The starting design is a 67-residue minibinder of three helices and a C-terminal strand. Its target is a Tc1-like transposase DDE domain-containing protein from Gammaproteobacteria, possibly just one domain of it.

Target sequence: MPAYSHSQRLNVLGFLSRQSKLIYHSTIATITTEVVIDAFDRLVAQKPPDAFAIVVLDNASIHRSAHFQRKRLDWLNQRVHVVYLSPYSPELNLIEILWRKVKYEWLPLTAYESFSSLKDHVHKVLSGYGSEYRITFL

Starting binder sequence: DKEAERLMDKLADAVLNGDTEKAAKYAAKFILYRNGEDYDDEEALKAEIAVVKKSFENLEIFIFFHL

Predicted starting complex, target first:
């Protein structure tokens, strides 16, 4: 029966700043510690050498592995510091605001007609963040 | 390196609380520490704070997410 014989999920991870910057990565694969580490390594590679970056995370277990903790020391040497937030931190609201804009304002209804269309439209919106698509945070 | 982590924790706290003076101070202390300098030296710290403030827009807060 073909109604849902092929179900795929688009997983998106990334880094959102208050200053109209979004660095993202999407995959149909399960988000593992290795995928997250790769995303952080890309952030470090893109950052100006003399800049500081504070990266705020929740306390998800994927971020607590021994491998991730070893990488945190490497990132610290590159002026990238990981901070874990309490579960009720207002900084986490920025992500919720972003997804509400994506889902209910920026994606057209036609984006939801197929997985391929969803992938294409999500990519178009996220790659245009900071230019065609923007949120001013208070 | 426990001291480097401590200084960066202080920087992060200052930034999250919107305390730009403390943020400049702890960023400067981190730089001096990593250079092997005395970050309690008042003159060295004051000079490094001035340098940091000139490039302060290079401090970013990112919220990591996955969905």
């Amino acid at each position: 029966m073909p109604a849902y014989s092929h179900s795929q999920r688009l997983n998106v991870l990334g880094f959102l700043s208050r200053q109209s910057k979004l660095i993202y990565h999407s995959t149909i694969a399960t988000i593992t510690t290795e995928v997250v580490i790769d995303a952080f390594d890309r952030l470090v590679a893109q950052k100006p050498p003399d800049a500081f970056a504070i990266v705020v995370l929740d306390n998800a277990s994927i971020h607590r592995s021994a491998h991730f903790q070893r990488k945190r020391l490497d990132w610290l040497n590159q002026r990238v510091h990981v901070v874990y937030l309490s579960p009720y931190s207002p900084e986490l609201n920025l992500i919720e605001i972003l997804w509400r804009k994506v889902k209910y304002e920026w994606l057209p209804l036609t984006a939801y007609e197929s997985f391929s269309s969803l992938k294409d439209h999500v990519h178009k919106v996220l790659s245009g963040y900071g230019s065609e698509y923007r949120i001013t945070f208070l | 390196d426990k001291e480097a982590e401590r200084l960066m924790d202080k920087l992060a706290d200052a930034v999250l609380n919107g305390d730009t003076e403390k943020a400049a101070k702890y960023a400067a202390k981190f730089i001096l520490y990593r250079n092997g300098e005395d970050y309690d030296d008042e003159e060295a710290l004051k000079a490094e704070i001035a340098v940091v403030k000139k490039s302060f827009e290079n401090l970013e807060i990112f919220i990591f997410f996955h969905l």

The binder's strand, residues 59 to 66, lies between two target strands, forming backbone hydrogen bonds with G14 and L16 on one side and F52, I54 and V56 on the other. The binder's first two helices cover a patch around target F52, L76 and R79. All structures and binding effects described here are computed, not measured.

## Trial 1: F64R

With F64R, the binder is predicted to fall far short of the starting design. Binder F64, in the strand, sits among target L13, F15, V36, F40, L57 and H63. The arginine variant has no reliable pose, so its contacts are unknown, but a charge is likely to be costly in such a nonpolar pocket. Phenylalanine stays.

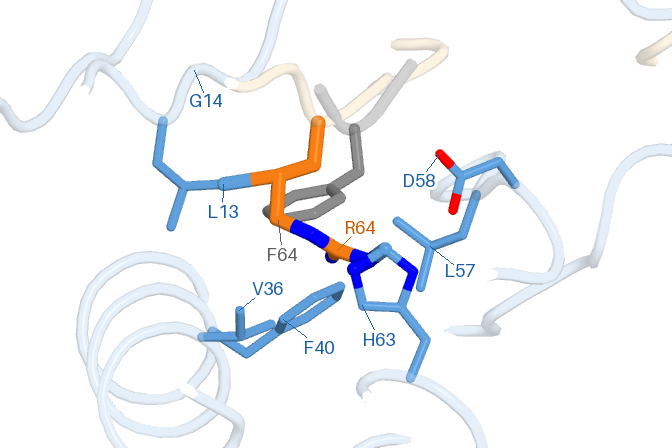
F64R, with the old side chain in gray, the new one in orange, and target residues including L13, V36, F40 and L57 in blue. Throughout, dashed lines are the polar contacts of just the one model drawn; some don't hold up in repeat predictions, and the text doesn't count them.

## Trial 2: I31H

I31H is predicted to improve binding. In the binder's second helix, I31 rests against target F52 and R79, whereas histidine makes no lasting contact. The first helix also changes partners: binder M8 leaves target F52, R79 and H81 and reaches R72, while binder A4 and E5 meet target L73. The benefit may come from this reseating of the helices. The variant becomes the working design.

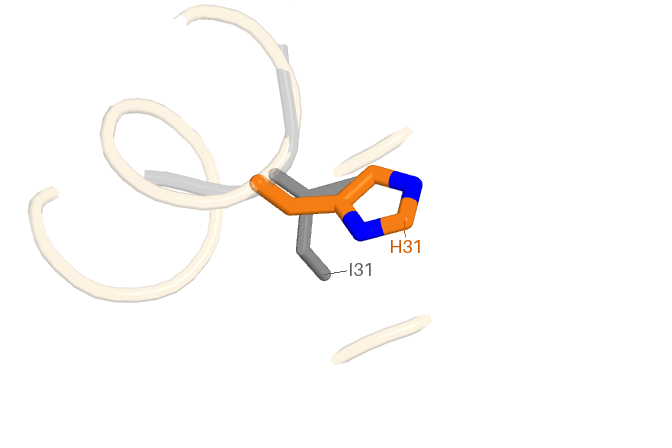
I31H, with the old binder laid onto the new pose and no target residue close enough to draw.

## Trial 3: I63V

For the I63V variant, predicted binding is essentially unchanged. In the binder's strand, I63 touches target E91, L94 and I95. Valine keeps E91 and I95, exchanges L94 for V56 and L92, and preserves the backbone hydrogen bond to target L16. Either of these branched, strand-favoring residues seems adequate, and the working design keeps isoleucine.

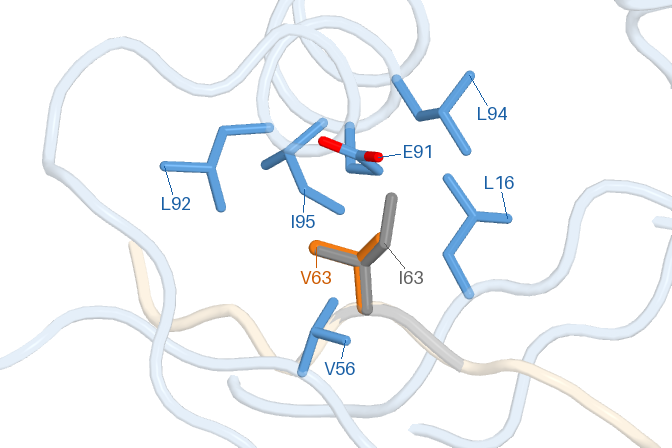
I63V beside target L16, V56, E91, L92, L94 and I95.

## Trial 4: F64R

Assessed again, now alongside H31, F64R is predicted to underperform the working design. This time arginine has a pose, retaining contact with target L13, V36 and L57 and the backbone bond to V56. It gains a salt bridge with target D58 but loses F15, F40 and H63, and the binder's first helix returns to its earlier contacts. The ion pair apparently cannot replace a buried aromatic ring, and the mutation is dropped.

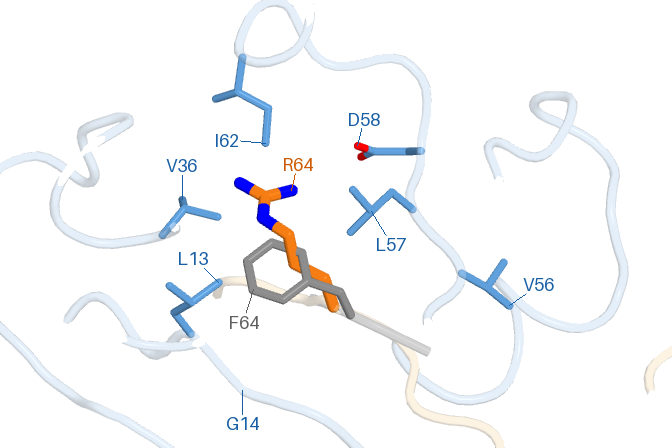
F64R among target L13, V36, V56, L57 and D58.

## Trial 5: V51D

V51D makes no appreciable difference to predicted binding. Binder V51, in the third helix, only grazes target R79, while aspartate forms a salt bridge with it. Binder H31 also reaches target R79 and hydrogen-bonds to the backbone of L76. Such polar pairings may repay little more than the cost of displacing water. Valine is retained.

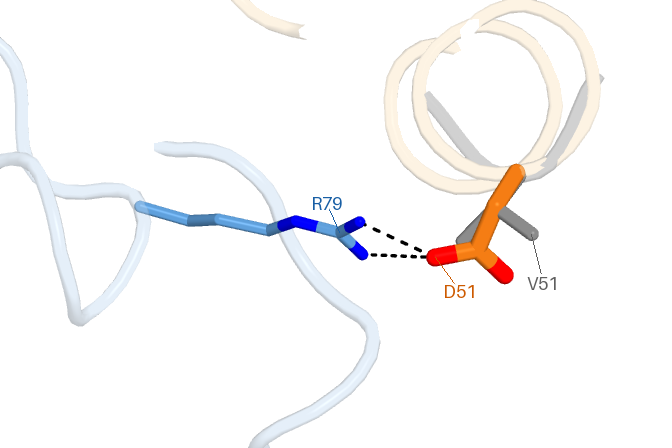
V51D next to target R79.

## Trial 6: N58R

For the N58R variant, binding is expected to stay about the same. Binder N58, in the loop before the strand, touches target A51. The longer arginine also reaches target P48 and pairs with D50, while binder F64 loses contact with target H63. A salt bridge between loops may be too exposed to add much, and the mutation is not kept.

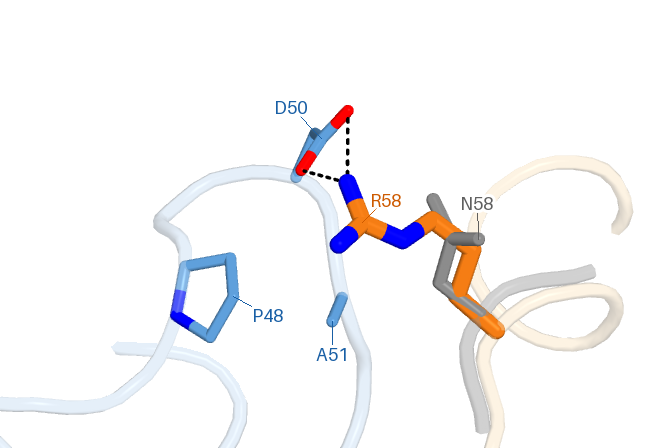
N58R alongside target P48, D50 and A51.

## Trial 7: F30W

With F30W, the binder is predicted to perform far below the working design. Binder F30, in the second helix, now lies against target L73, L76 and N77. Tryptophan keeps only L76, and the binder's first helix loses its contacts with target R72 and L73. The larger ring may fit poorly enough to unseat the neighboring helix, so F30 stays.

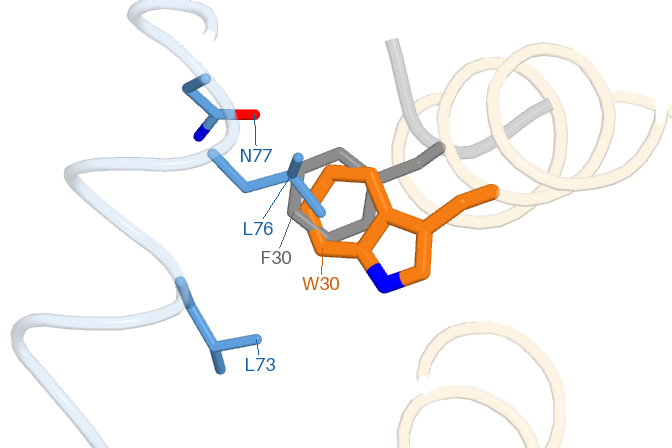
F30W near target L73, L76 and N77.

## Trial 8: E48Q

E48Q leaves predicted binding much as it is. Binder E48, in the third helix, forms a salt bridge with target R79, which glutamine merely brushes. Since glutamine has nearly the same shape without the charge, the bridge itself appears dispensable. The working design keeps glutamate.

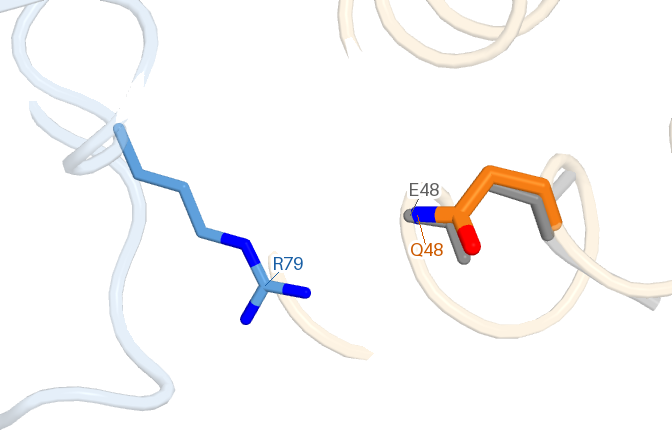
E48Q beside target R79.

## Trial 9: F65L

For the F65L variant, modelled binding holds about steady. In the binder's strand, F65 touches target V12 through L16, along with L22, I95 and W99. Leucine reaches only G14, L16 and I95 and keeps the backbone bond to G14. A sizeable aliphatic side chain seems sufficient here despite its narrower reach. The mutation is not carried forward.

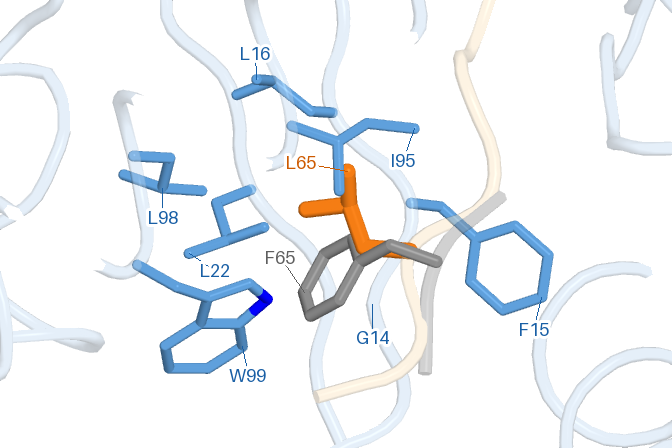
F65L among target G14, F15, L16, L22, I95, L98 and W99.

## Trial 10: E60I

The binder carrying E60I is predicted to fare much worse than the working design. Near the start of the binder's strand, E60 pairs with target K21 and makes backbone hydrogen bonds with F52 and I54. The variant cannot be placed on the target with any certainty. Isoleucine could in principle make the same backbone bonds, so the lost charge or the added branching is the likelier cause. E60 remains.

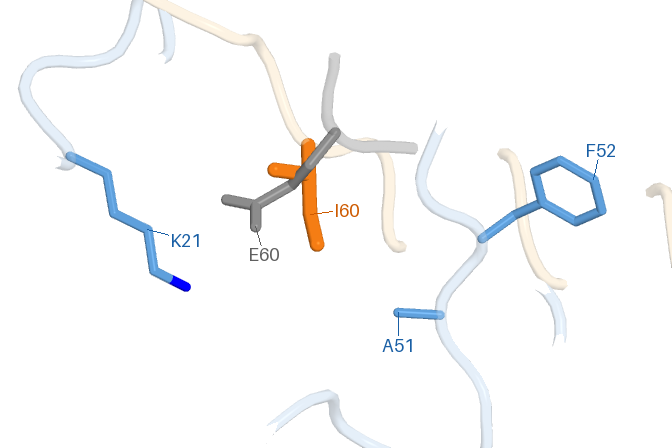
E60I, with the variant laid onto the earlier design's pose, near target K21, A51 and F52.

## Trial 11: F30H

F30H is expected to have little effect on binding. Like tryptophan, histidine keeps target L76 and gives up L73 and N77. Here, however, the binder's first helix holds its contacts, binder H31 hydrogen-bonds to target N77, and binder R34 bonds to the backbone of target L73. The compact ring and these new bonds may make up for the lost packing. Phenylalanine is kept.

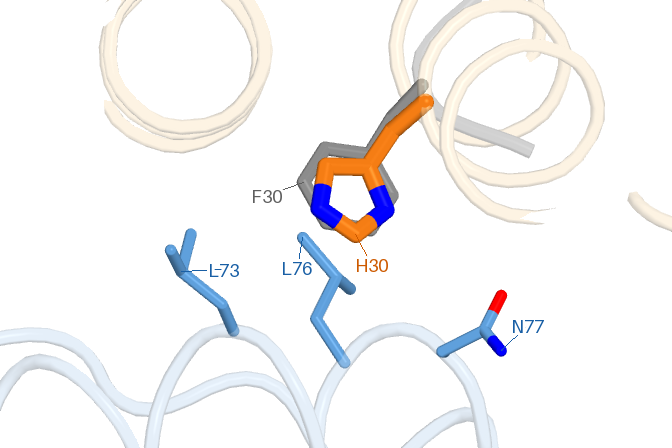
F30H near target L73, L76 and N77.

## Trial 12: I61T

For the I61T variant, predicted binding improves. In the binder's strand, I61 makes only faint contact with target L16, S17, R18, I54 and V56. Threonine settles against target I54, and neighboring binder E60 gains contact and a hydrogen bond with target S17. Smaller and more polar, yet still suited to a strand, threonine may let this segment sit more closely. It joins H31 in the working design.

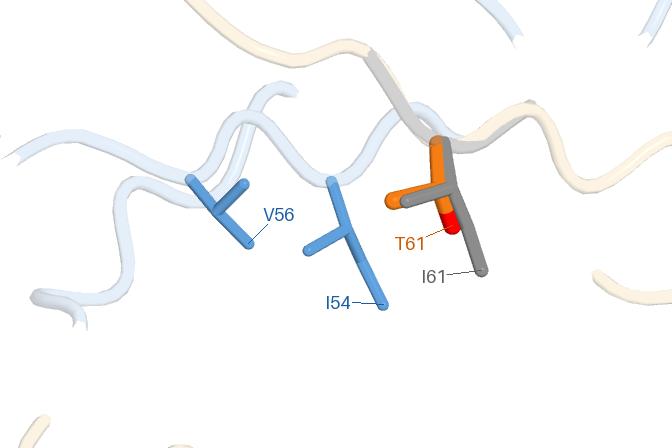
I61T beside target I54 and V56.

## Trial 13: E48P

With E48P, the binder is predicted to trail the working design by a wide margin. The salt bridge to target R79 disappears, and proline makes no persistent target contact. The binder's first helix leaves target R72 and L73, with M8 returning to target F52, R79 and H81. Because glutamine also lacks the bridge and is tolerated, distortion of the third helix by proline is a more plausible cause. The mutation is discarded.

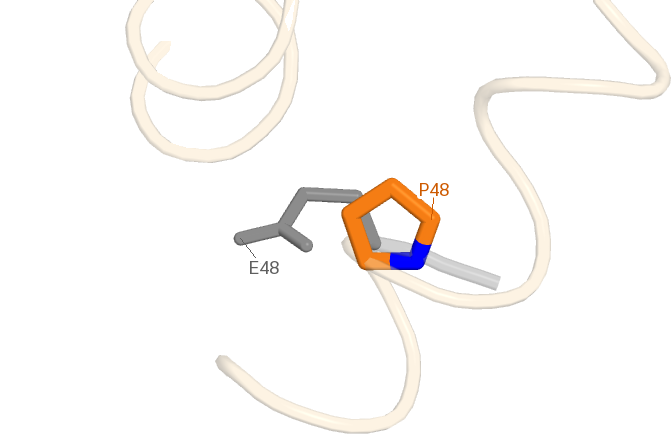
E48P, with the old binder laid onto the new pose and no target residue near enough to show.

## Trial 14: E48M

E48M is predicted to impair binding severely. Methionine likewise loses target R79, and the binder's first helix slips back in the same way. Yet methionine suits helices, so helix breaking cannot account for both results. A polar side chain at position 48 may help maintain the arrangement of the helices, though the contacts do not show how. Glutamate stays.

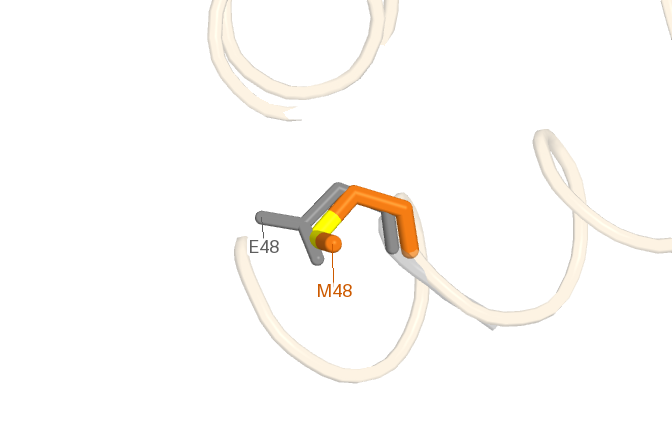
E48M, with the old binder laid onto the new pose and no target residue within drawing range.

## Trial 15: V52E

For the V52E variant, expected binding is about unchanged. Binder V52, in the third helix, has no consistent target partner. Glutamate forms a salt bridge with target R79, and binder S55 gains a backbone hydrogen bond with target F52. As with V51D, another acid near this arginine brings no evident advantage, and it is not adopted.

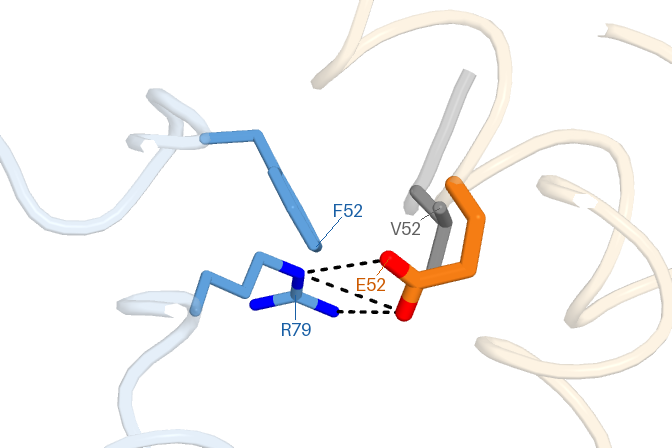
V52E near target F52 and R79.

## Trial 16: F65V

The binder with F65V is predicted to underperform the working design. Valine keeps target G14 and I95 but loses V12, L13, F15, L16 and L22. Binder F62 trades target K21 for L16, and binder H66 and L67 add contacts with target N11 and V12, respectively. Leucine, which is tolerated, still reaches target L16, suggesting that valine is too short to fill the site. F65 is retained.

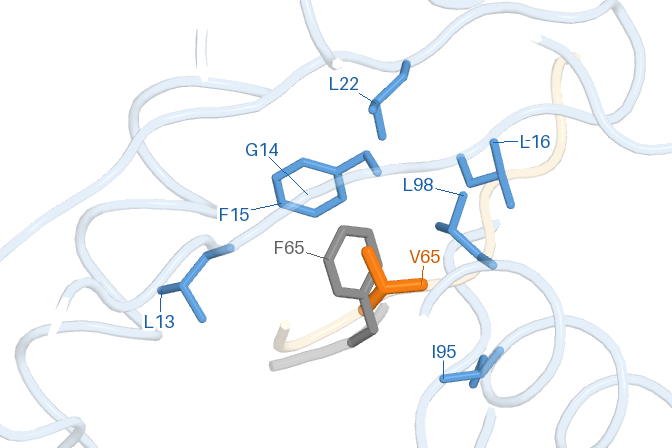
F65V among target L13, G14, F15, L16, L22, I95 and L98.

## Trial 17: L67N

L67N is predicted to strengthen binding. The binder's terminal L67 leans on target I95 and W99. Asparagine instead touches target M1 and N11 and hydrogen-bonds to the backbone of L10 and V12, while the existing main-chain bond with V12 persists. Although binder F64 loses target H63, the amide seems to fasten the end of the strand better than leucine does. N67 enters the working design.

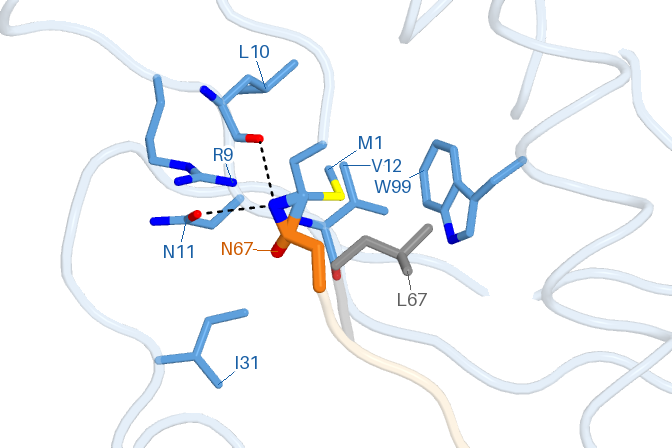
L67N with target M1, L10, N11, V12 and W99.

## Trial 18: F30M

For the F30M variant, predicted binding deteriorates sharply. Methionine keeps target L76 but loses L73 and N77. Binder E5 also loses target L73, and binder F65 loses target L13 and F15, though binder F64 regains target H63. All the replacements at position 30 narrow its contacts alike, but only histidine brings new hydrogen bonds nearby. A flat ring close to phenylalanine in size may also matter. The mutation is dropped.

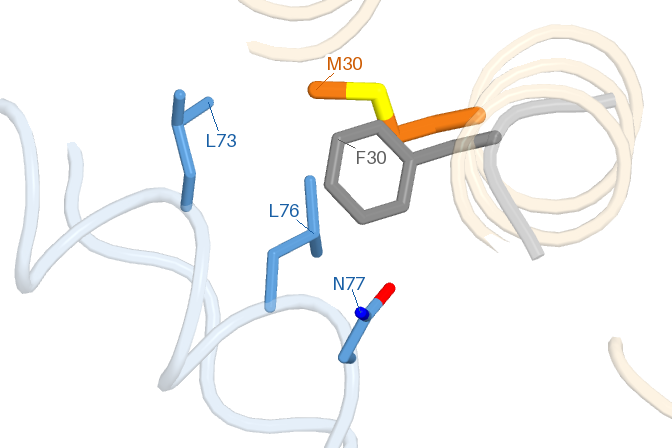
F30M near target L73, L76 and N77.

## The final design

The best design combines I31H, I61T and L67N and is predicted to bind far better than the starting design, with a confidently modelled interface.

Final binder sequence: DKEAERLMDKLADAVLNGDTEKAAKYAAKFHLYRNGEDYDDEEALKAEIAVVKKSFENLETFIFFHN

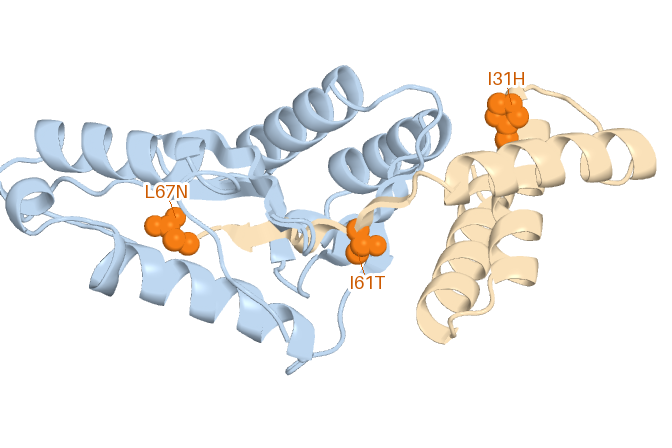
The whole final complex, with the target in pale blue, the binder in pale orange, and side chains that differ from the start as orange spheres.

The predictions favor a binder strand that pairs with the target backbone on both sides and fills the adjoining nonpolar pockets. Binder position 64 calls for a hydrophobic side chain such as phenylalanine, and position 65 for phenylalanine or leucine. Position 63 accepts isoleucine or valine, while binder F62 is extensively packed but untested. Polar residues are favored along the rest of the tested strand and at its end: glutamate at 60 facing target K21 and S17, threonine at 61, and asparagine at 67 against the target backbone.

In the binder's helices, the predictions favor phenylalanine at 30 against target L73 and L76, with histidine tolerated. They also favor histidine at 31, which accompanies the first helix settling onto target R72 and L73, and glutamate or glutamine at 48. Extra salt bridges to target R79 or D50 offer no clear predicted gain. The changes to avoid in the binder are arginine at 64, valine at 65, isoleucine at 60, tryptophan or methionine at 30, and proline or methionine at 48.